Side-chain swaps in a minibinder against a phosphoribulokinase/uridine kinase domain-containing protein

A loop methionine stood out at this site, offering a binder both a backbone hydrogen bond and a greasy side chain to lean on. It belonged to the target, a phosphoribulokinase/uridine kinase domain-containing protein. Each effect below reflects how a predicted interface scored, so structures and outcomes were computed, not measured.

Target sequence: MLLTLTGGAGAGKTTLATALAADAPRTPVKVLHGDDYYFRTPERGVWTPDEAGVPRLDAGDPRSLDTDRLTQDTDAALEAAEFVIVDGMFAHHIAPRAPHLRFDVFVDLPADLRLARKIRRKCLSENFPLEVLLRNYVEHRREAHYRHVEPARHSCDLVVDGMLAPHILARQVWEAVTNQGLAKPSWSQLE

Starting binder, 65 residues: MEEELSREETIEILEELIERLERMIEEQEERERAGASPDDFVFTVEDLREYKEEILEQVDRLKSQ

Modelled complex:
Amino acid sequence: MLLTLTGGAGAGKTTLATALAADAPRTPVKVLHGDDYYFRTPERGVWTPDEAGVPRLDAGDPRSLDTDRLTQDTDAALEAAEFVIVDGMFAHHIAPRAPHLRFDVFVDLPADLRLARKIRRKCLSENFPLEVLLRNYVEHRREAHYRHVEPARHSCDLVVDGMLAPHILARQVWEAVTNQGLAKPSWSQLE
Amino acid sequence: MEEELSREETIEILEELIERLERMIEEQEERERAGASPDDFVFTVEDLREYKEEILEQVDRLKSQ
């Protein structure tokens, strides 16, 4: 079975993936992190100059993700595991060819809280200029998020509240999966 | 002096962020009064207040320039 975790940057997708793997009704479980699949060279992906003219990979654009490599690794994982969990801003975009059941989750953390956390990390801890970060957020990141990330909310099977602790979210996800008949109780394995 | 447009726009964005953080704090406090454990949340009320205070300090800095 494939379980995808999608949502904005900093929404807690990776932490939820870990909790889901720990609480899985069966093993083995494989976790793939979409953040490991972004292109690294200017010939691939979408690159946008920052205000200093330095090219930056636009991680908010799905064309910056090596979806083919992620899909190939997911196909291999589906042959070897009971559950494959893929986290990533665009995890819902993969279409593995291996036979599988699928459940797509959107992790919804408020954009304003994600911005406050980025300000702490970049501006207060790393001395990045606050006005530059906010200008980039208003002019590029906010619109990119609504263009490329928020549409997934409407196509996912479940939207979870990213403010809740990972153990609560993991329980909600596994309950929803079980209620749809996608993760059968262990007694059903007797066949 | 104090008429820089980008400074005023920056302050407005930060003040809106403060208002949103205040609503998040109030919502979580209400849930905790209604019986939710603080362990049910990724961020404590104090964590959210710390984010708010950090943004307030930036607003105060920009207004004092």

The binder began as two helices joined by a loop. On the first helix, L17 lay against target D112, L115 and A116, and R20 formed a salt bridge with that aspartate. In the loop, V42 and D40 made backbone hydrogen bonds to the target's methionine, M163, and its A165, respectively, while F43 touched target L113, R117 and M163. On the second helix, L48 and Y51 also met target L113, E54 paired with target R120, and I55 rested on target I119. This design was the first lead, and each mutant was built on the current lead and compared with it.

1. L17R/Y51W scored far below the starting design. The mutant had no reliable pose, so only the old contacts offered clues. Arginine may have been too long and charged for the spot beside target L115 and A116, while tryptophan added bulk where Y51 had fitted among target L113, A116, R117 and R120. Either swap could have been responsible.

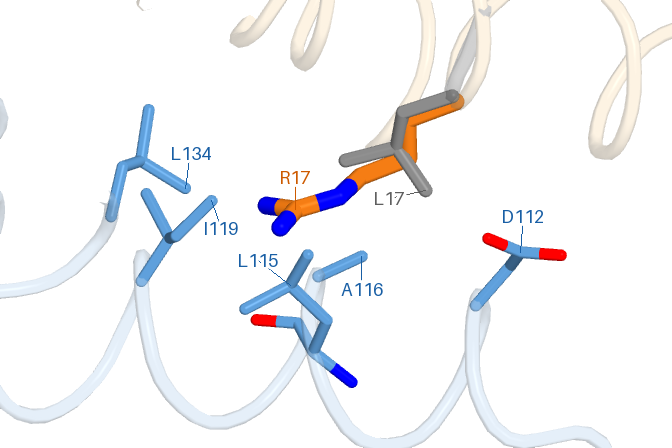
L17R overlaid on the earlier pose near target D112, L115 and A116, with the old side chain gray, the new one orange and target residues blue. Throughout, dashed lines are the polar contacts of just the one model drawn; some don't hold up in repeat predictions, and the text doesn't count them.

2. L17Q/R20K also came in far below the current lead, and its placement was uncertain. Glutamine put a polar amide where leucine had met target L115 and A116. Lysine kept the positive charge that had paired with target D112, making it the milder change chemically, but the two effects could not be separated.

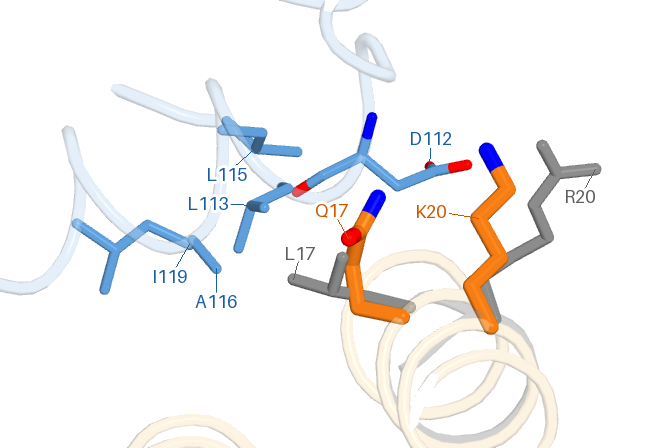
L17Q/R20K laid onto the earlier pose beside target D112, L113, L115 and A116.

3. With F43E/E54W, the binder scored below the current lead. E43 kept target L113 and formed a salt bridge with target R117, but gave up target M163. W54 spread over target I119, C123, L124 and L130, leaving target R120 to bond with binder D47 and Y51. Binder L48 lost its contacts, so the new pairings perhaps failed to repay the loss of nonpolar packing near the loop.

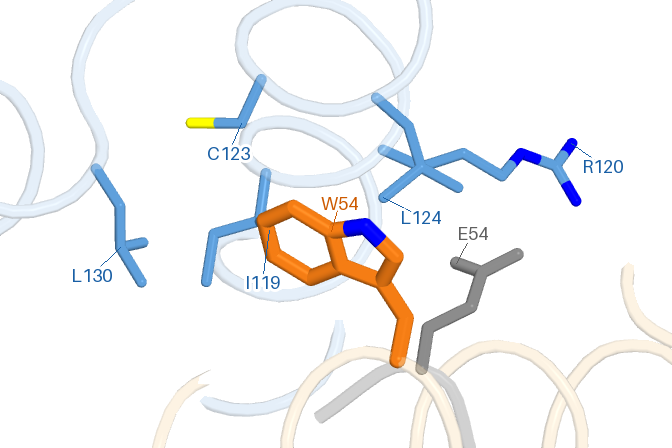
E54W among target I119, R120, C123, L124 and L130.

4. V42A/L48N/E50V landed far below the current lead. A42 kept the backbone hydrogen bond to target M163 but no longer packed against it, and N48 let go of target L113 and M163. V50 made no lasting contact, where glutamate had only grazed target R120. Binder I55 also left target I119. Thinner hydrophobic packing was a plausible cause, even though binder M24 picked up target M163.

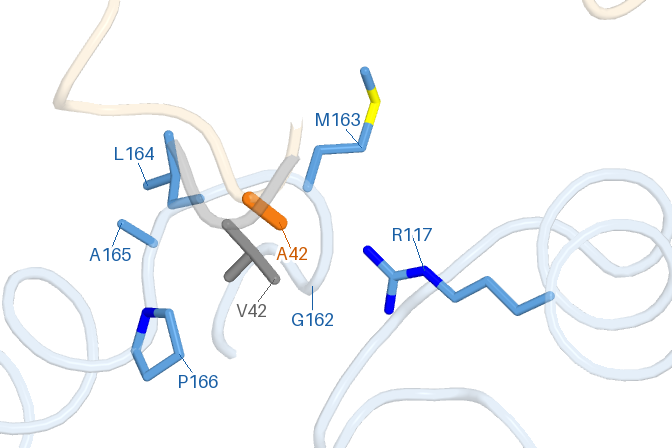
V42A beside target R117 and the loop from G162 to P166.

5. T10Y/F43V/E50W scored far below the current lead and gave no dependable complex. Valine was probably too short to span target L113, R117 and M163 as F43 had. The other swaps brought large rings to positions next to target E131 and R120, so crowding was also possible.

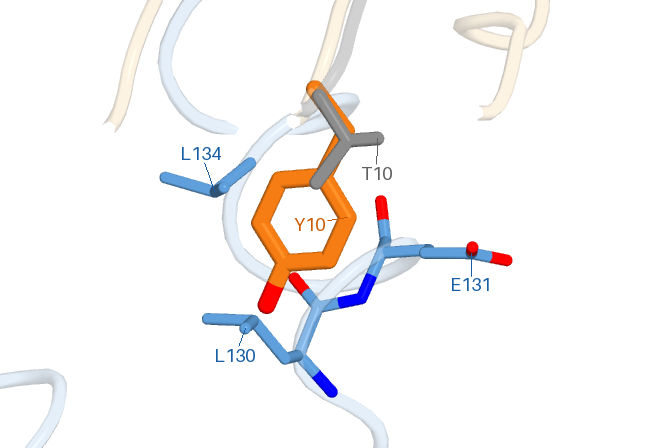
T10Y superimposed on the earlier pose near target L130, E131 and L134.

6. For I13V/R20A/F41M, the result was below the current lead. V13 settled against target L134, A20 still touched target D112 without the salt bridge, and M41 reached target M163 as well as L164. An ion pair and an aromatic ring disappeared together, and the contacts did not single out a cause.

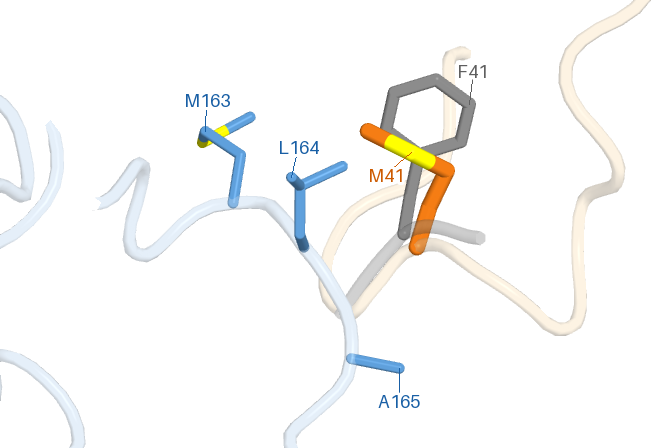
F41M next to target M163, L164 and A165.

7. L17I/E54L fell far below the current lead. I17 retained target D112 and L115 but missed A116, suggesting that shape mattered there as well as hydrophobicity. L54 lay against target I119, R120 and L124 but had no charge to pair with the arginine. The salt bridge from binder R31 to target D161 vanished too.

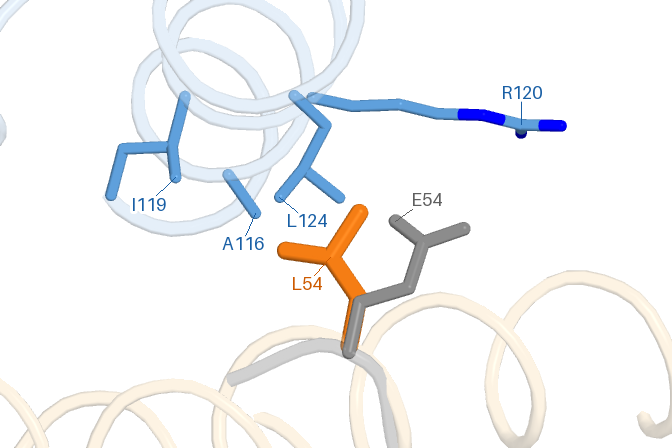
E54L with target A116, I119, R120 and L124.

8. E54W/I55T/R61K scored far below the current lead, with no trustworthy pose. The swaps removed the acid facing target R120 and put a smaller, polar residue where I55 had covered target I119, either of which could have hurt. R61 had only brushed target L130.

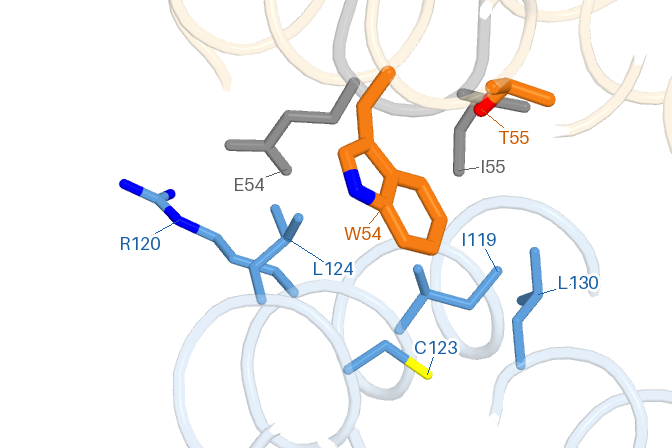
E54W/I55T near target I119, R120, C123, L124 and L130.

9. L17K/D40K/V42I ended up far below the current lead and could not be placed with confidence. Lysine at 17 brought charge to a largely nonpolar contact. D40 and V42 had bonded to the target loop through their backbones, which the new residues could do in principle, although reversed charge or extra bulk might have disturbed that pairing.

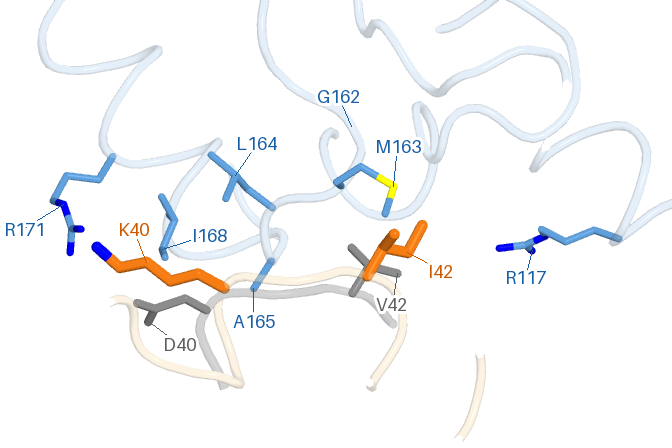
D40K/V42I overlaid on the earlier pose by target M163, A165, I168 and R171.

10. E3Y/E16H scored above the current lead and replaced it, so both swaps were carried forward. E3 had made no stable contact, whereas Y3 lay against target E51, and binder F43 additionally reached target L109. Position 16 had no steady partner before or after. The tyrosine contact may have helped, but so might removing two negative charges, and neither swap was tested alone.

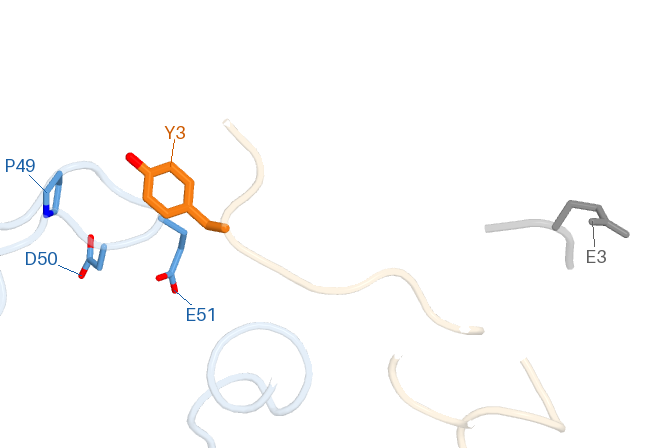
E3Y near target P49, D50 and E51, with the old binder laid onto the new pose.

11. L48Q/E50Q dropped far below the new lead, leaving no reliable structure to inspect. In that lead, L48 touched target L113 and M163, and E50 formed a salt bridge with target R120. Glutamine made the first position polar and the second neutral. The parallel with mutant 4 suggested a need for leucine's hydrophobicity, though both mutants also changed E50.

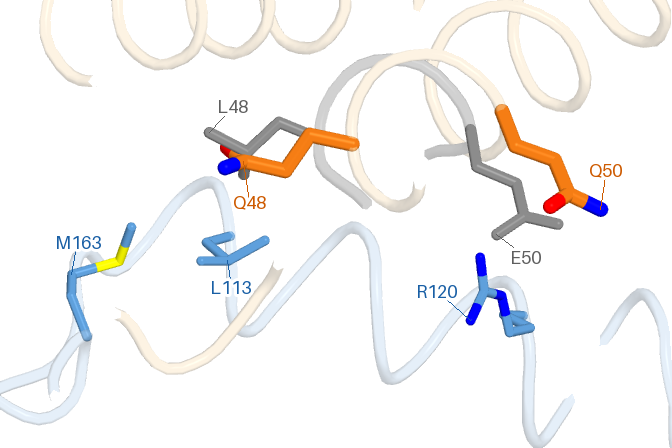
L48Q/E50Q laid onto the earlier pose with target L113, R120 and M163.

12. The E54Y/R61K mutant scored far below the current lead. Y54 contacted target I119, C123 and L124 but abandoned R120, and K61 had no consistent partner. The binder's first helix also lost contacts with target P110, E131 and L134. As in mutant 3, an aromatic ring seemed a poor substitute for the salt bridge.

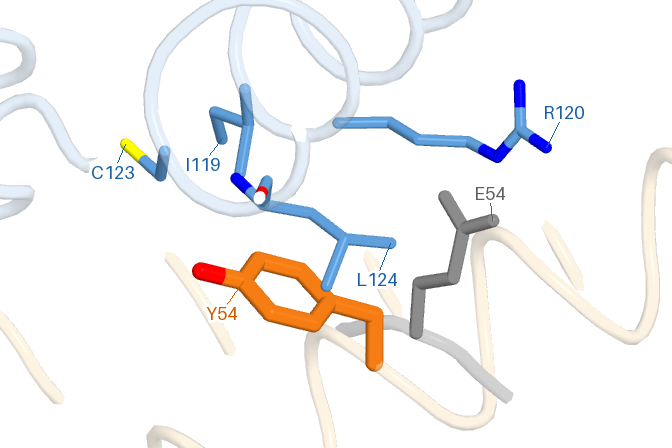
E54Y beside target I119, R120, C123 and L124.

13. E9M/L17Q/R20Y came out below the current lead. Q17 hydrogen-bonded to target D112 and kept L115 but lost A116, while Y20 traded the salt bridge for packing against target D112 and L113. M9 stayed off the interface. Binder L48 and Y51 both lost target L113, so the new arrangement may have come at the second helix's expense.

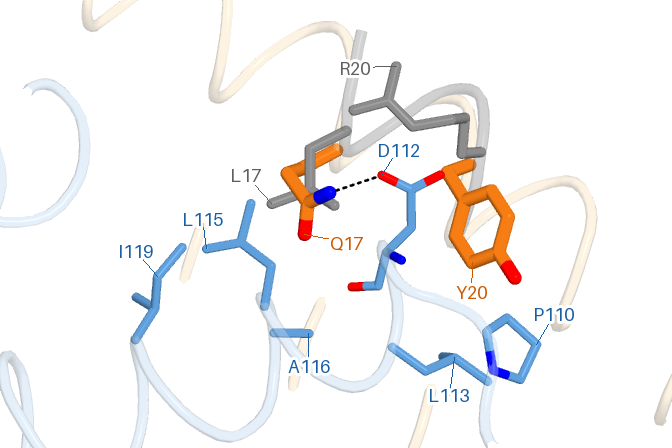
L17Q/R20Y among target D112, L113, L115 and A116.

14. D40V/I55W put the design far below the current lead, and no convincing pose emerged. Tryptophan may have been too large for the space I55 filled beside target I119. Valine, branched close to the backbone, might also have reshaped the loop where D40 had met target A165 and I168.

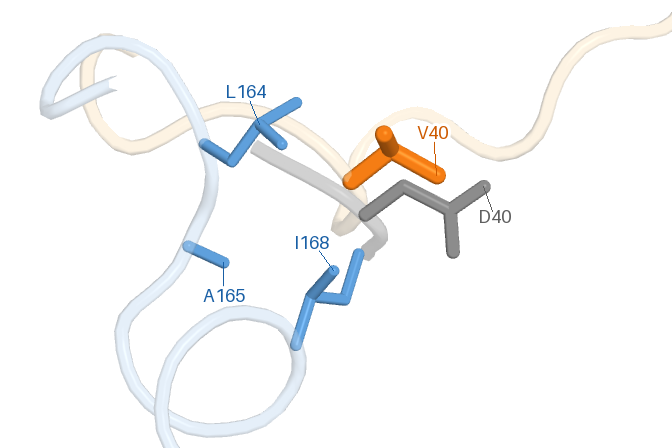
D40V near target L164, A165 and I168.

15. E4G/I13V/R20A scored above the current lead, and all three swaps were kept. E4 had pressed against target E131 and V132, placing two negative charges close together, and glycine plausibly relieved that repulsion. V13 kept target L134 but not V138, and A20 still touched target D112. The salt bridges from binder positions 20 and 50 were lost, so neither appeared essential. I13V/R20A had also been in mutant 6, which pointed toward E4G helping here or F41M hurting there, although the backgrounds differed.

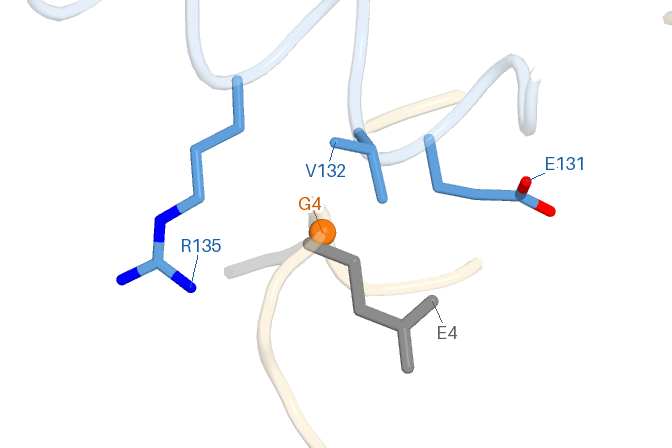
E4G beside target E131, V132 and R135.

16. L14H/L21N/E54M finished far below the updated lead, without a dependable pose. L14 had rested on target L134, and L21 had only skimmed target L113. Polar replacements may have weakened those contacts or the binder's own core, while methionine removed the charge that had paired with target R120.

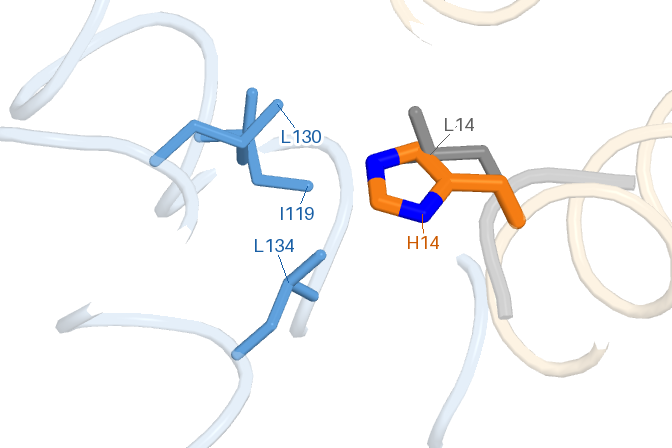
L14H with target I119, L130 and L134.

17. M1S/F41Y scored about level with the current lead and was not carried forward. Neither residue at position 1 held on to the target. Y41 kept target L164 and added M163, suggesting that a second kind of aromatic ring was tolerated there without clear benefit.

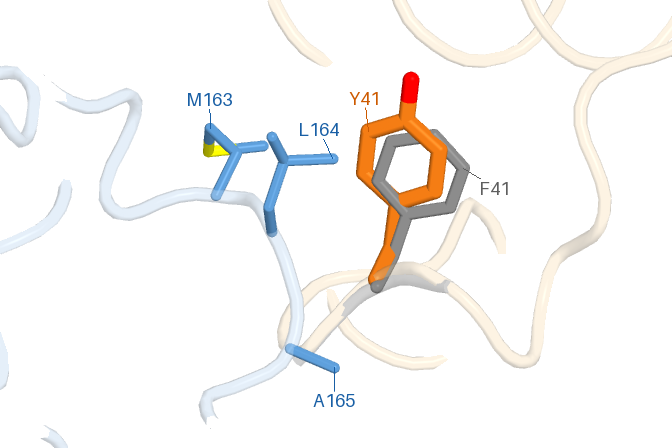
F41Y alongside target M163, L164 and A165.

18. L21A/Q28L/E50R scored far below the current lead, and its pose was unresolved. The original residues had only light contact with target L113, M163 and R120, respectively, which did little to explain the drop. R50 might have repelled target R120, or alanine at 21 might have left a hollow between the binder's helices.

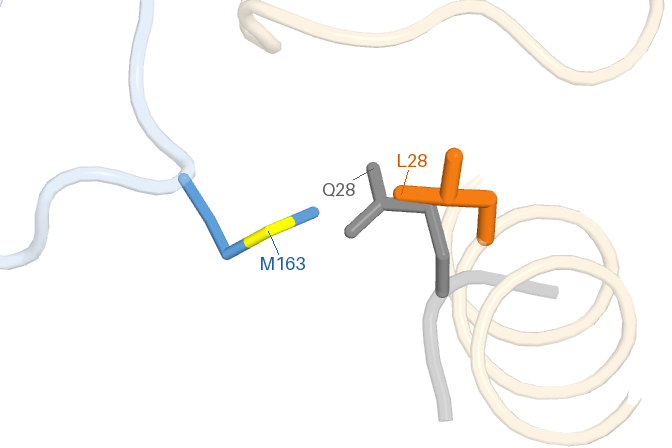
Q28L next to target M163.

The best design overall was mutant 15, which carried E3Y/E4G/I13V/E16H/R20A and scored above the start, with a confidently predicted interface.

Final binder: MEYGLSREETIEVLEHLIEALERMIEEQEERERAGASPDDFVFTVEDLREYKEEILEQVDRLKSQ

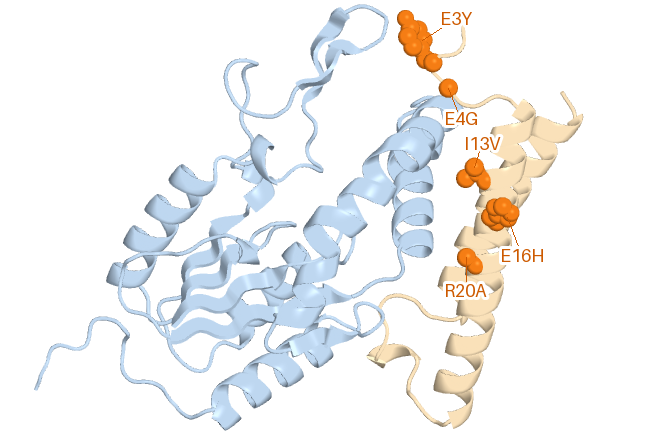
The whole final complex, with the target pale blue, the binder pale orange and side chains that differ from the start as orange spheres.

The predictions favored a hydrophobic center on the binder: leucine at 17 against target L115 and A116, F43, L48 and Y51 around target L113, I55 on target I119, and L14 on target L134. Around it, they favored backbone pairing from binder D40 and V42 to target A165 and M163, an aromatic ring at 41 over target L164, and glutamate at 54 facing target R120. Every mutant that changed position 17, 43, 48, 54 or 55 scored below its lead, though always with other swaps present, so these preferences remained inferences.

The room for change appeared to lie at the edges. The favored design had tyrosine at 3 against target E51, no acid at 4 near target E131, and backbone hydrogen bonds from binder E2 and L5 to target R135 and E131, with alanine sufficient at 20. What the predictions argued against was putting polar, charged or differently shaped side chains in the hydrophobic center, or trading the E54 salt bridge for more nonpolar surface.